A glycine in a surface loop, its backbone unshielded by any side chain, lies at the centre of the site considered here. It belongs to an immunity protein 35 domain-containing protein from Pseudomonadota.

The target sequence is: MPAITAADAFSLAQERLTQLARSANEQFEFLVDETREVEQGWVFFFNSVDFVRTRNPLYALAGNGPIFVSLEGKILSLPSTIPWEDSLRQYLLRRG

The starting minibinder, 64 residues long, is: EEYKKISDAYELLQALREHPSSFAVRIDEDGSIKAKNLETGESYIIENASDEERDFILEKLRRI

A model of the two together, with the target as the first chain:
Amino acid sequence: MPAITAADAFSLAQERLTQLARSANEQFEFLVDETREVEQGWVFFFNSVDFVRTRNPLYALAGNGPIFVSLEGKILSLPSTIPWEDSLRQYLLRRG
Amino acid sequence: EEYKKISDAYELLQALREHPSSFAVRIDEDGSIKAKNLETGESYIIENASDEERDFILEKLRRI
Repeated sequence: MPAITAADAFSLAQERLTQLARSANEQFEFLVDETREVEQGWVFFFNSVDFVRTRNPLYALAGNGPIFVSLEGKILSLPSTIPWEDSLRQYLLRRG
Repeated sequence: EEYKKISDAYELLQALREHPSSFAVRIDEDGSIKAKNLETGESYIIENASDEERDFILEKLRRI
């Protein structure tokens, strides 16, 4: 299976973020400068639109785990109760 | 109307851990802590949370 591009991964992540926002009746935006590229794909971080645009900590959300998109285009919301690195490692071990 | 009242930060963390998915936890201007499960929409509130409780919750949750 050919790997998707970073642009494709971002588009997939955006689709997931839109679904989360709709489900939660919230407005979210990616913290683009925080995106992490790893060997197996990309991790996209997000927060409230108000926080992303103002950086006012009053609007900062916690507990919103990031969105992982694999090189194959699989989309996963990582749990927020452990560090994202550990969550991703556990997921990859199960796949391997 | 839709918030389940939670008495302290420890109880909130227990509720969040029972749903190992993503949450939106915010601290409102009135000092309350509000949490919403992004998968189910279930919502929780700690009214009149202390500064220590707010710091504890933020420390235990991964921040972006």

Every structure and outcome here is predicted, and none is measured. The binder's first strand pairs with the backbone of target Ala62, Gly63 and Asn64. Each step makes replacements in the parent sequence, the best binder so far, which changes only when a variant outranks it.

Step 1 combines A24I, V25I and I27V in the first strand with L38D in a loop. The old strand residues meet target Leu61, Ala62 and, faintly, Leu58, while Leu38 lies against target Phe28 and Phe46. The variant ranks far lower and cannot be placed reliably. A carboxylate among aromatic rings is a plausible cause, though not an isolated one.

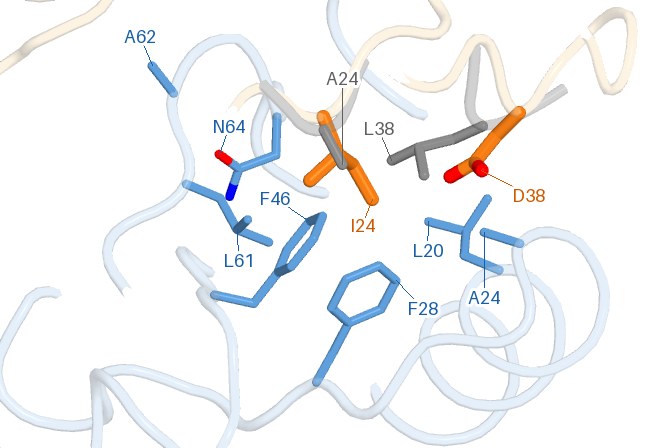
L38D and A24I are overlaid on the parent's pose near target Phe28, Phe46 and Leu61, with old side chains gray, new ones orange and target residues blue. In every panel, a dashed line is a polar contact in that particular model; a bond that most other predictions lack is treated as absent in the text.

Step 2 makes S21T and R62S, at loop residues that graze target Ser80 and Ala62, respectively. By the model, binding is less likely. Thr21 meets target Pro79 and Ser62 forms a backbone hydrogen bond with target Gly63, but binder Val25 loses its packing against target Ala62, perhaps outweighing those gains.

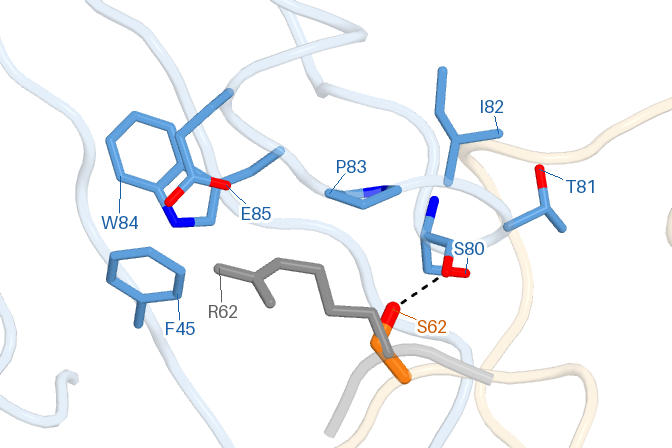
R62S is shown with target Phe45, Ser80 and Trp84.

Step 3 introduces S22N and F23V. Ser22 touches target Asn64 and hydrogen-bonds to the Gly65 backbone, and Phe23 pairs with target Gly63 and Asn64. The rank is essentially unchanged, and the parent stays. The hydrogen bonds persist, as expected at position 23, where the main chain makes them.

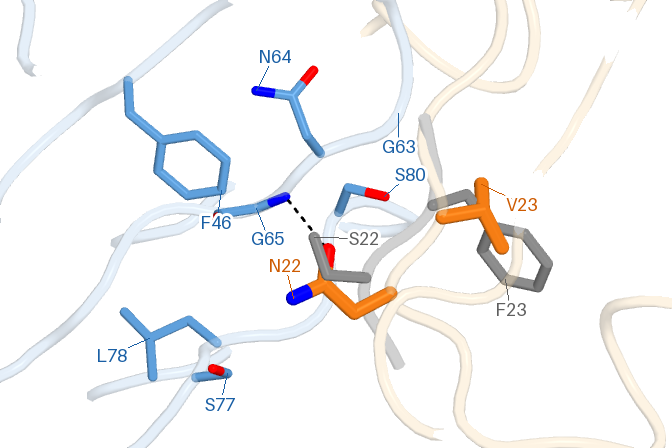
S22N and F23V appear beside target Gly63, Asn64 and Gly65.

Step 4 tries P20L, I27L, L38Y and E39Q. Leu38 contacts the two target phenylalanines, while Pro20, Ile27 and Glu39 brush target Pro79, Leu58 and Ser23. This design ranks far lower. No dependable complex emerges to show which replacement is responsible.

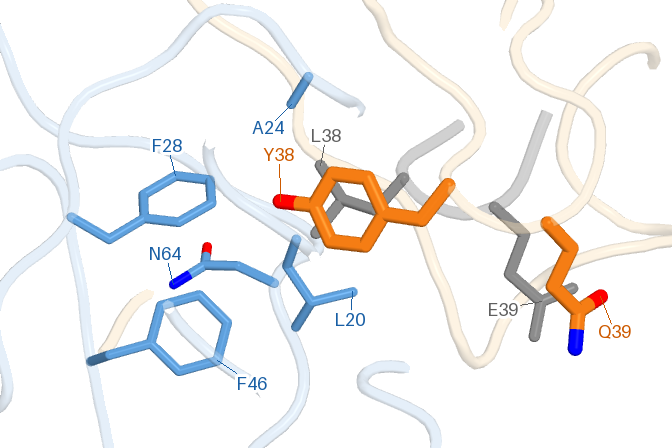
L38Y and E39Q are shown near target Leu20, Phe28 and Phe46.

Step 5 makes V25I, L38Y and I64V. Val25 pairs with target Ala62, Leu38 rests on target Phe28 and Phe46, and Ile64 covers target Phe45. The variant ranks higher and becomes the parent sequence. Ile25 keeps the pairing, Val64 makes only light contact, and Tyr38 spreads across target Leu20, Ser23, Ala24 and Asn64. Binder Ser21 also gains a backbone bond to target Gly65. The broad ring and longer pairing may both help.

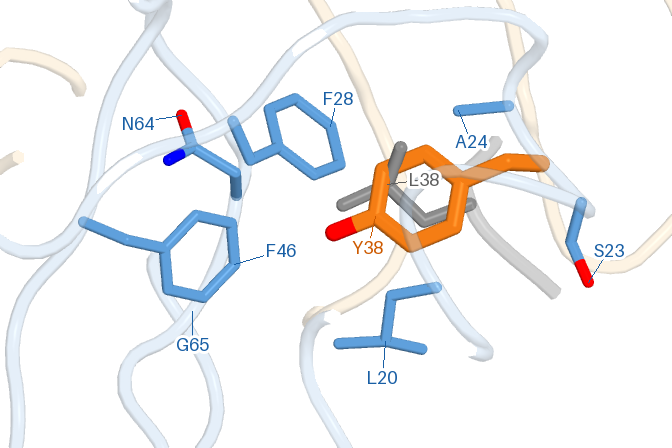
L38Y is drawn with target Leu20, Ser23, Ala24 and Asn64.

Step 6 combines L16F, S22Y, F23N and R26Q. Leu16 touches target Thr81, Ser22 skims target Gly63, Phe23 pairs with the central loop, and Arg26 leans on target Leu61. The model finds binding far less likely and settles on no pose. Three changes in and beside the pairing strand may disturb its alignment.

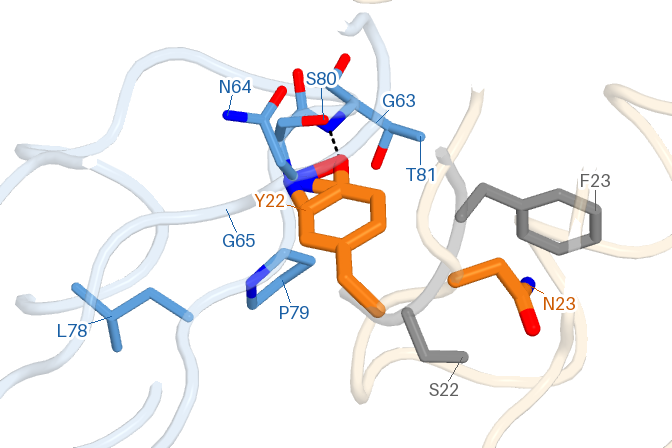
F23N and S22Y appear near target Gly63, Asn64 and Gly65.

Step 7 pairs I25Y with Y38F. Ile25 sits on target Ala62, and Tyr38 lies along the target helix bearing Leu20 and Ala24. The rank falls far lower, with no trustworthy placement. Tyrosine may be too bulky for the paired strand, although the hydroxyl lost at 38 could also matter.

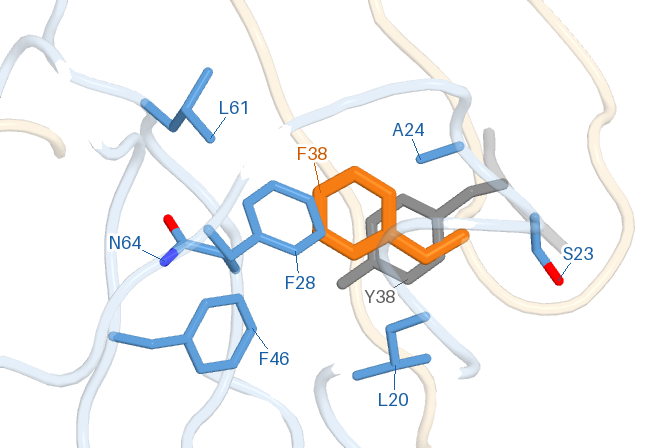
Y38F is shown with target Leu20, Ser23 and Ala24.

Step 8 makes S21K and Y38G. Ser21 bonds to target Gly65 and touches target Ser77, while Tyr38 covers the target helix. This variant is far less likely to bind, by the model, and its position is uncertain. Glycine removes the whole ring, probably leaving a hydrophobic patch bare.

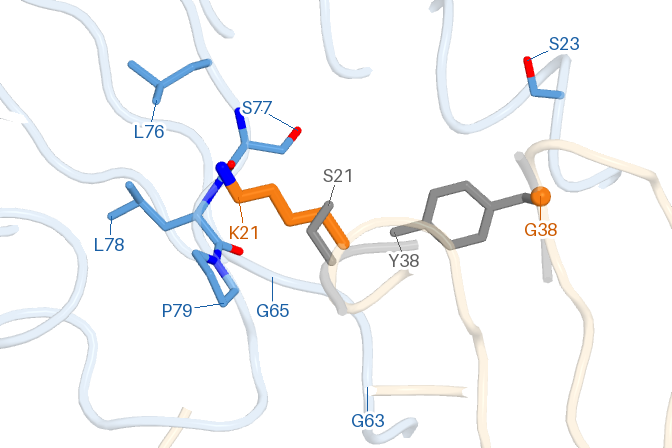
S21K and Y38G are overlaid on the parent's pose near target Ser23, Gly65 and Ser77.

Step 9 introduces P20G and S50T, both in loops. Pro20 rests against target Pro79 and hydrogen-bonds to target Ser80, whereas Ser50 has no lasting contact. The design ranks far lower and lacks a reliable pose. Exchanging rigid proline for flexible glycine may loosen the approach to the first strand.

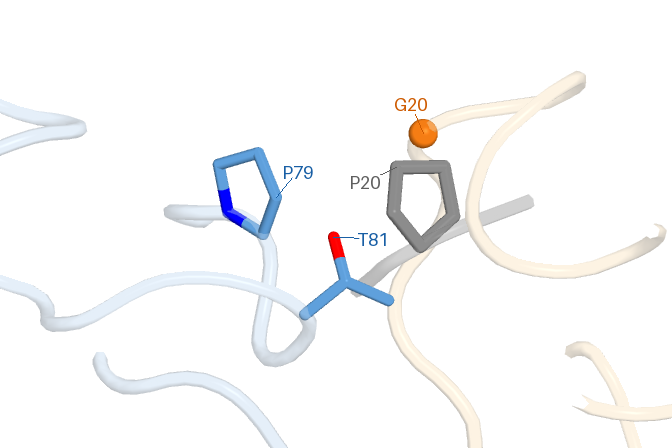
P20G is drawn beside target Pro79 and Thr81.

Step 10 tries S21T and E29K, where Ser21 meets target Gly65 and Ser77, and Glu29 meets target Leu58. It ranks lower. Thr21 adds contacts with target Leu78 and Pro79, but Lys29 leaves the interface. Both variants carrying Thr21 lose ground, suggesting that a branched side chain suits this loop poorly, though neither tests it alone.

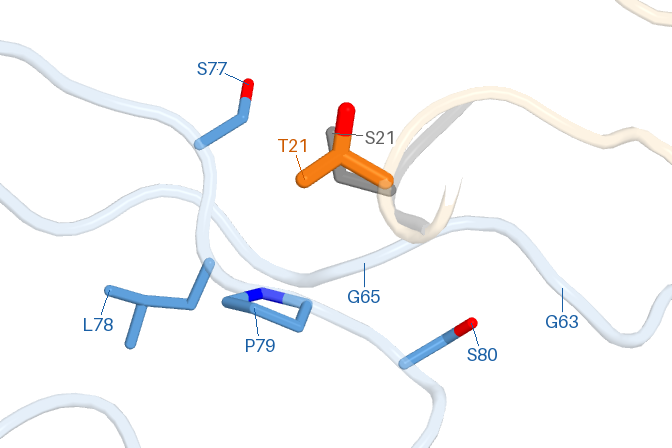
S21T appears with target Ser77, Leu78 and Pro79.

Step 11 makes L58F in the second helix and R63Q in the tail. Leu58 has no steady partner, and Arg63 just reaches target Phe45. Binding becomes more likely, by the model, and both replacements are carried forward. Phe58 covers target Ala60, Leu61 and Ala62. Gln63 fits against target Phe45 and Pro66 and hydrogen-bonds to the backbone of target Ser80, Ile82 and Trp84. The ring probably bridges a gap, while the amide can both donate and accept hydrogen bonds.

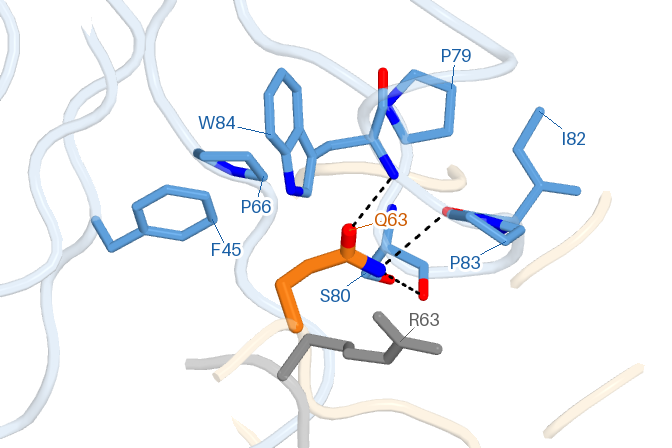
R63Q is shown among target Phe45, Pro66, Ser80, Ile82 and Trp84.

Step 12 combines S22E and K60H. Ser22 lightly touches target Gly63, as Lys60 does target Ser80 and Thr81. The result ranks far lower. Both new residues make only glancing contacts, and binder Leu16 loses its packing on target Thr81. These small shifts do not explain so large a fall.

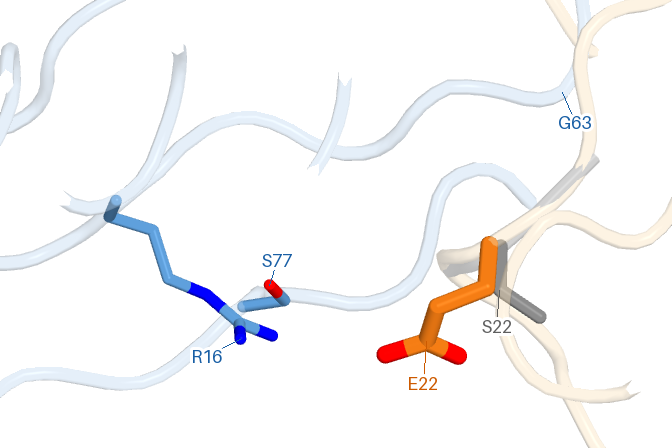
S22E is drawn with target Arg16, Gly63 and Ser77.

Step 13 introduces Y38F, I57V and F58W. Tyr38 lies on the target helix, Ile57 grazes target Ala62, and Phe58 spans target Ala60 to Ala62. The model rates binding less likely. Phe38 loses target Ser23, and Trp58 shifts to target Pro57 and Ala60, perhaps because its larger ring fits the central loop less well.

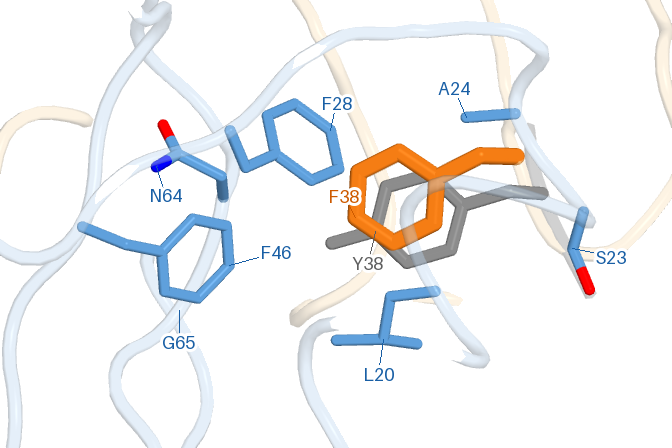
Y38F appears beside target Leu20, Ser23 and Ala24.

Step 14 makes R26L and V64R. Arg26 forms a salt bridge with target Glu26 and touches target Leu61, while Val64 contacts target Glu34 and Phe45. The variant ranks far lower, without a credible complex. Leucine cannot keep the salt bridge, and arginine may suit the aromatic surface less well than valine.

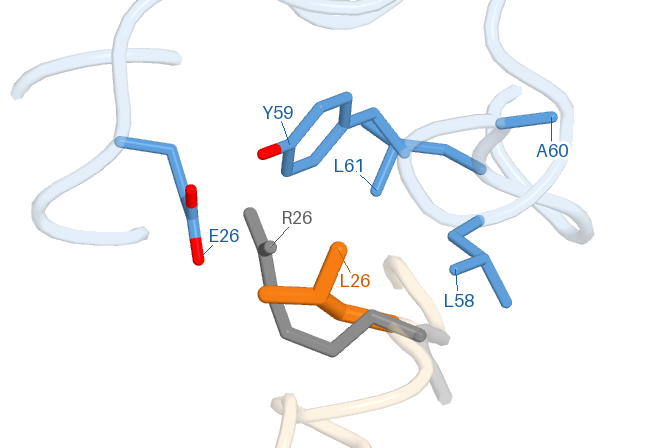
R26L is shown near target Glu26 and Leu61.

Step 15 combines L13Y, R17K, S22E and Y38L. Leu13 and Arg17, in the first helix, lack steady contacts, Ser22 skims target Gly63, and Tyr38 lies on the target helix. This design ranks higher and becomes the parent sequence. Tyr13 and Lys17 both reach target Thr81, Leu38 nestles against target Leu20, Ala24 and Phe28, and binder Lys36 gains a salt bridge to target Glu26. Glu22 hydrogen-bonds to target Ser77 and the Gly65 backbone. Since it makes neither bond in step 12, its value seems to depend on context, possibly the room left by a smaller residue at 38.

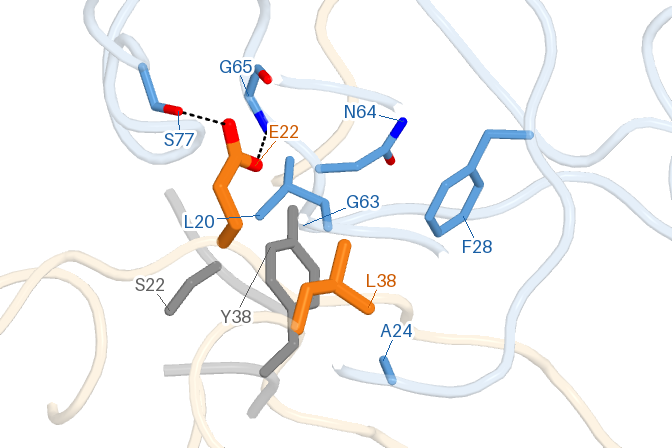
Y38L and S22E are drawn with target Leu20, Phe28, Gly65 and Ser77.

Step 16 tries E22Q, N37D, E39D and R62S. Glu22 bonds to target Gly65 and Ser77, Asn37 brushes target Ala24, Glu39 forms a salt bridge with target Arg16, and Arg62 rests on target Phe51. The rank is lower. Gln22 trades the Ser77 bond for one to target Leu78, the shorter Asp39 loses the salt bridge, and Ser62 no longer reaches Phe51. Any of these could contribute.

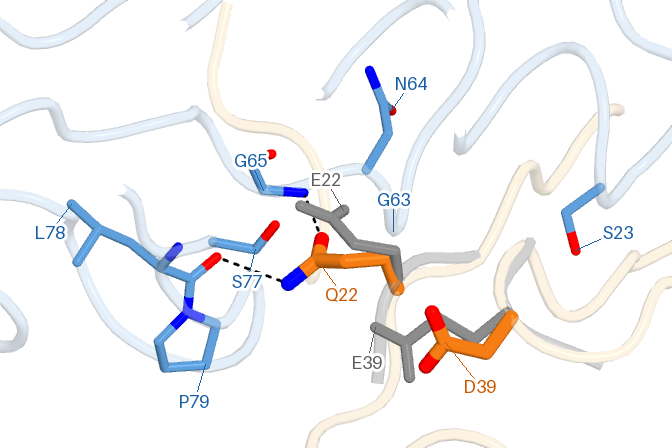
E22Q and E39D appear near target Ser23, Gly65, Ser77 and Leu78.

Step 17 makes L38I, G41L, F58I and L61S. Leu38 and Phe58 occupy their hydrophobic patches, Gly41 grazes target Ser23, and binder Leu61 bonds to target Gly63 while touching target Ser80 and Thr81. Predicted binding is far less likely, and no pose is dependable. Altering three packing residues together probably costs too much complementarity.

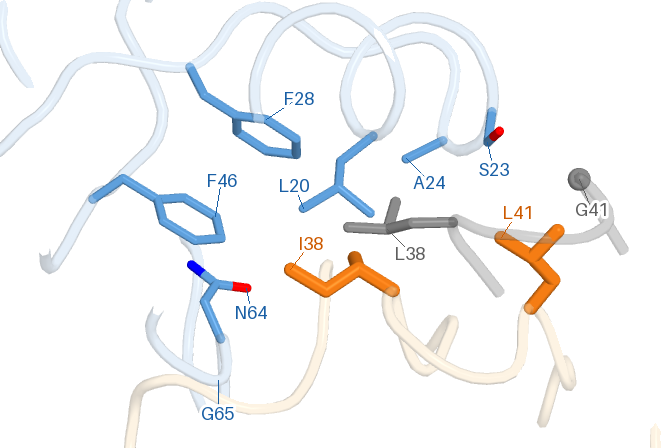
L38I and G41L are shown with target Ser23, Phe28 and Phe46.

Step 18 introduces L16V, K60H and R62S. Leu16 and Lys60 lightly touch target Thr81, and Arg62 lies against target Phe51. The variant ranks lower. Val16 gains packing on Thr81, but Ser62 loses Phe51, and binder Lys17 and Pro20 lose their packing too. All three variants carrying Ser62 fall, hinting that a long side chain is preferable there.

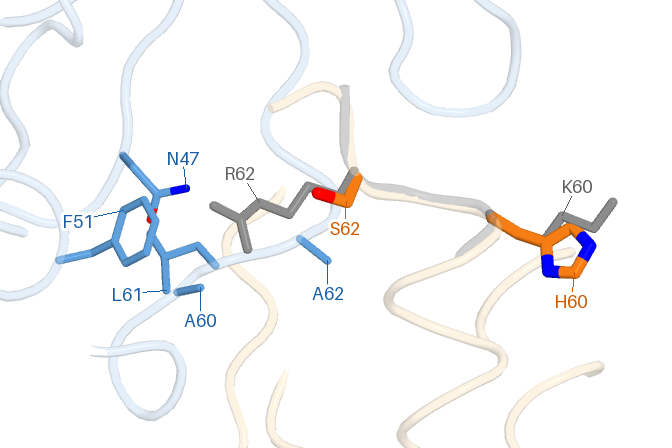
R62S and K60H are drawn near target Phe51, Leu61 and Ala62.

The best design comes from step 15 and ranks far higher than the start. It carries L13Y, R17K, S22E, V25I, L58F, R63Q and I64V.

Its sequence is: EEYKKISDAYELYQALKEHPSEFAIRIDEDGSIKAKNLETGESYIIENASDEERDFIFEKLRQV

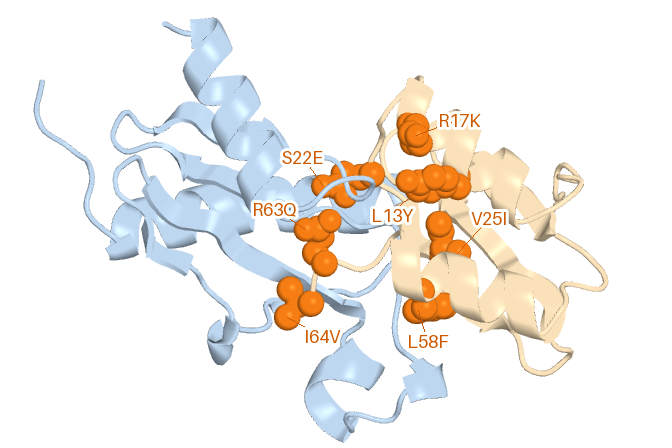
The final complex is shown with the target pale blue, the binder pale orange and side chains that differ from the start as orange spheres.

The predictions favor a binder whose Phe23 and Ile25 pair through their backbones with target Ala62 to Asn64, preceded by a loop that keeps Pro20 and Ser21. Hydrophobic side chains flank this strand: leucine at 38 (or tyrosine, in some settings) against the target helix, and phenylalanine at 58 over the central loop. Tyr13 and Lys17 cover target Thr81, while Arg62 and Val64 rest on target Phe51 and Phe45.

The favored polar contacts are the amide of Gln63 facing target backbone, Glu22 where it can reach target Ser77, Arg26 and Lys36 opposite target Glu26, and Glu39 opposite target Arg16. The predictions disfavor variants with aspartate or glycine at 38, glycine at 20, tyrosine at 25, tryptophan at 58, serine at 62 or broken salt bridges. Because every step combines replacements, each of these preferences remains an inference.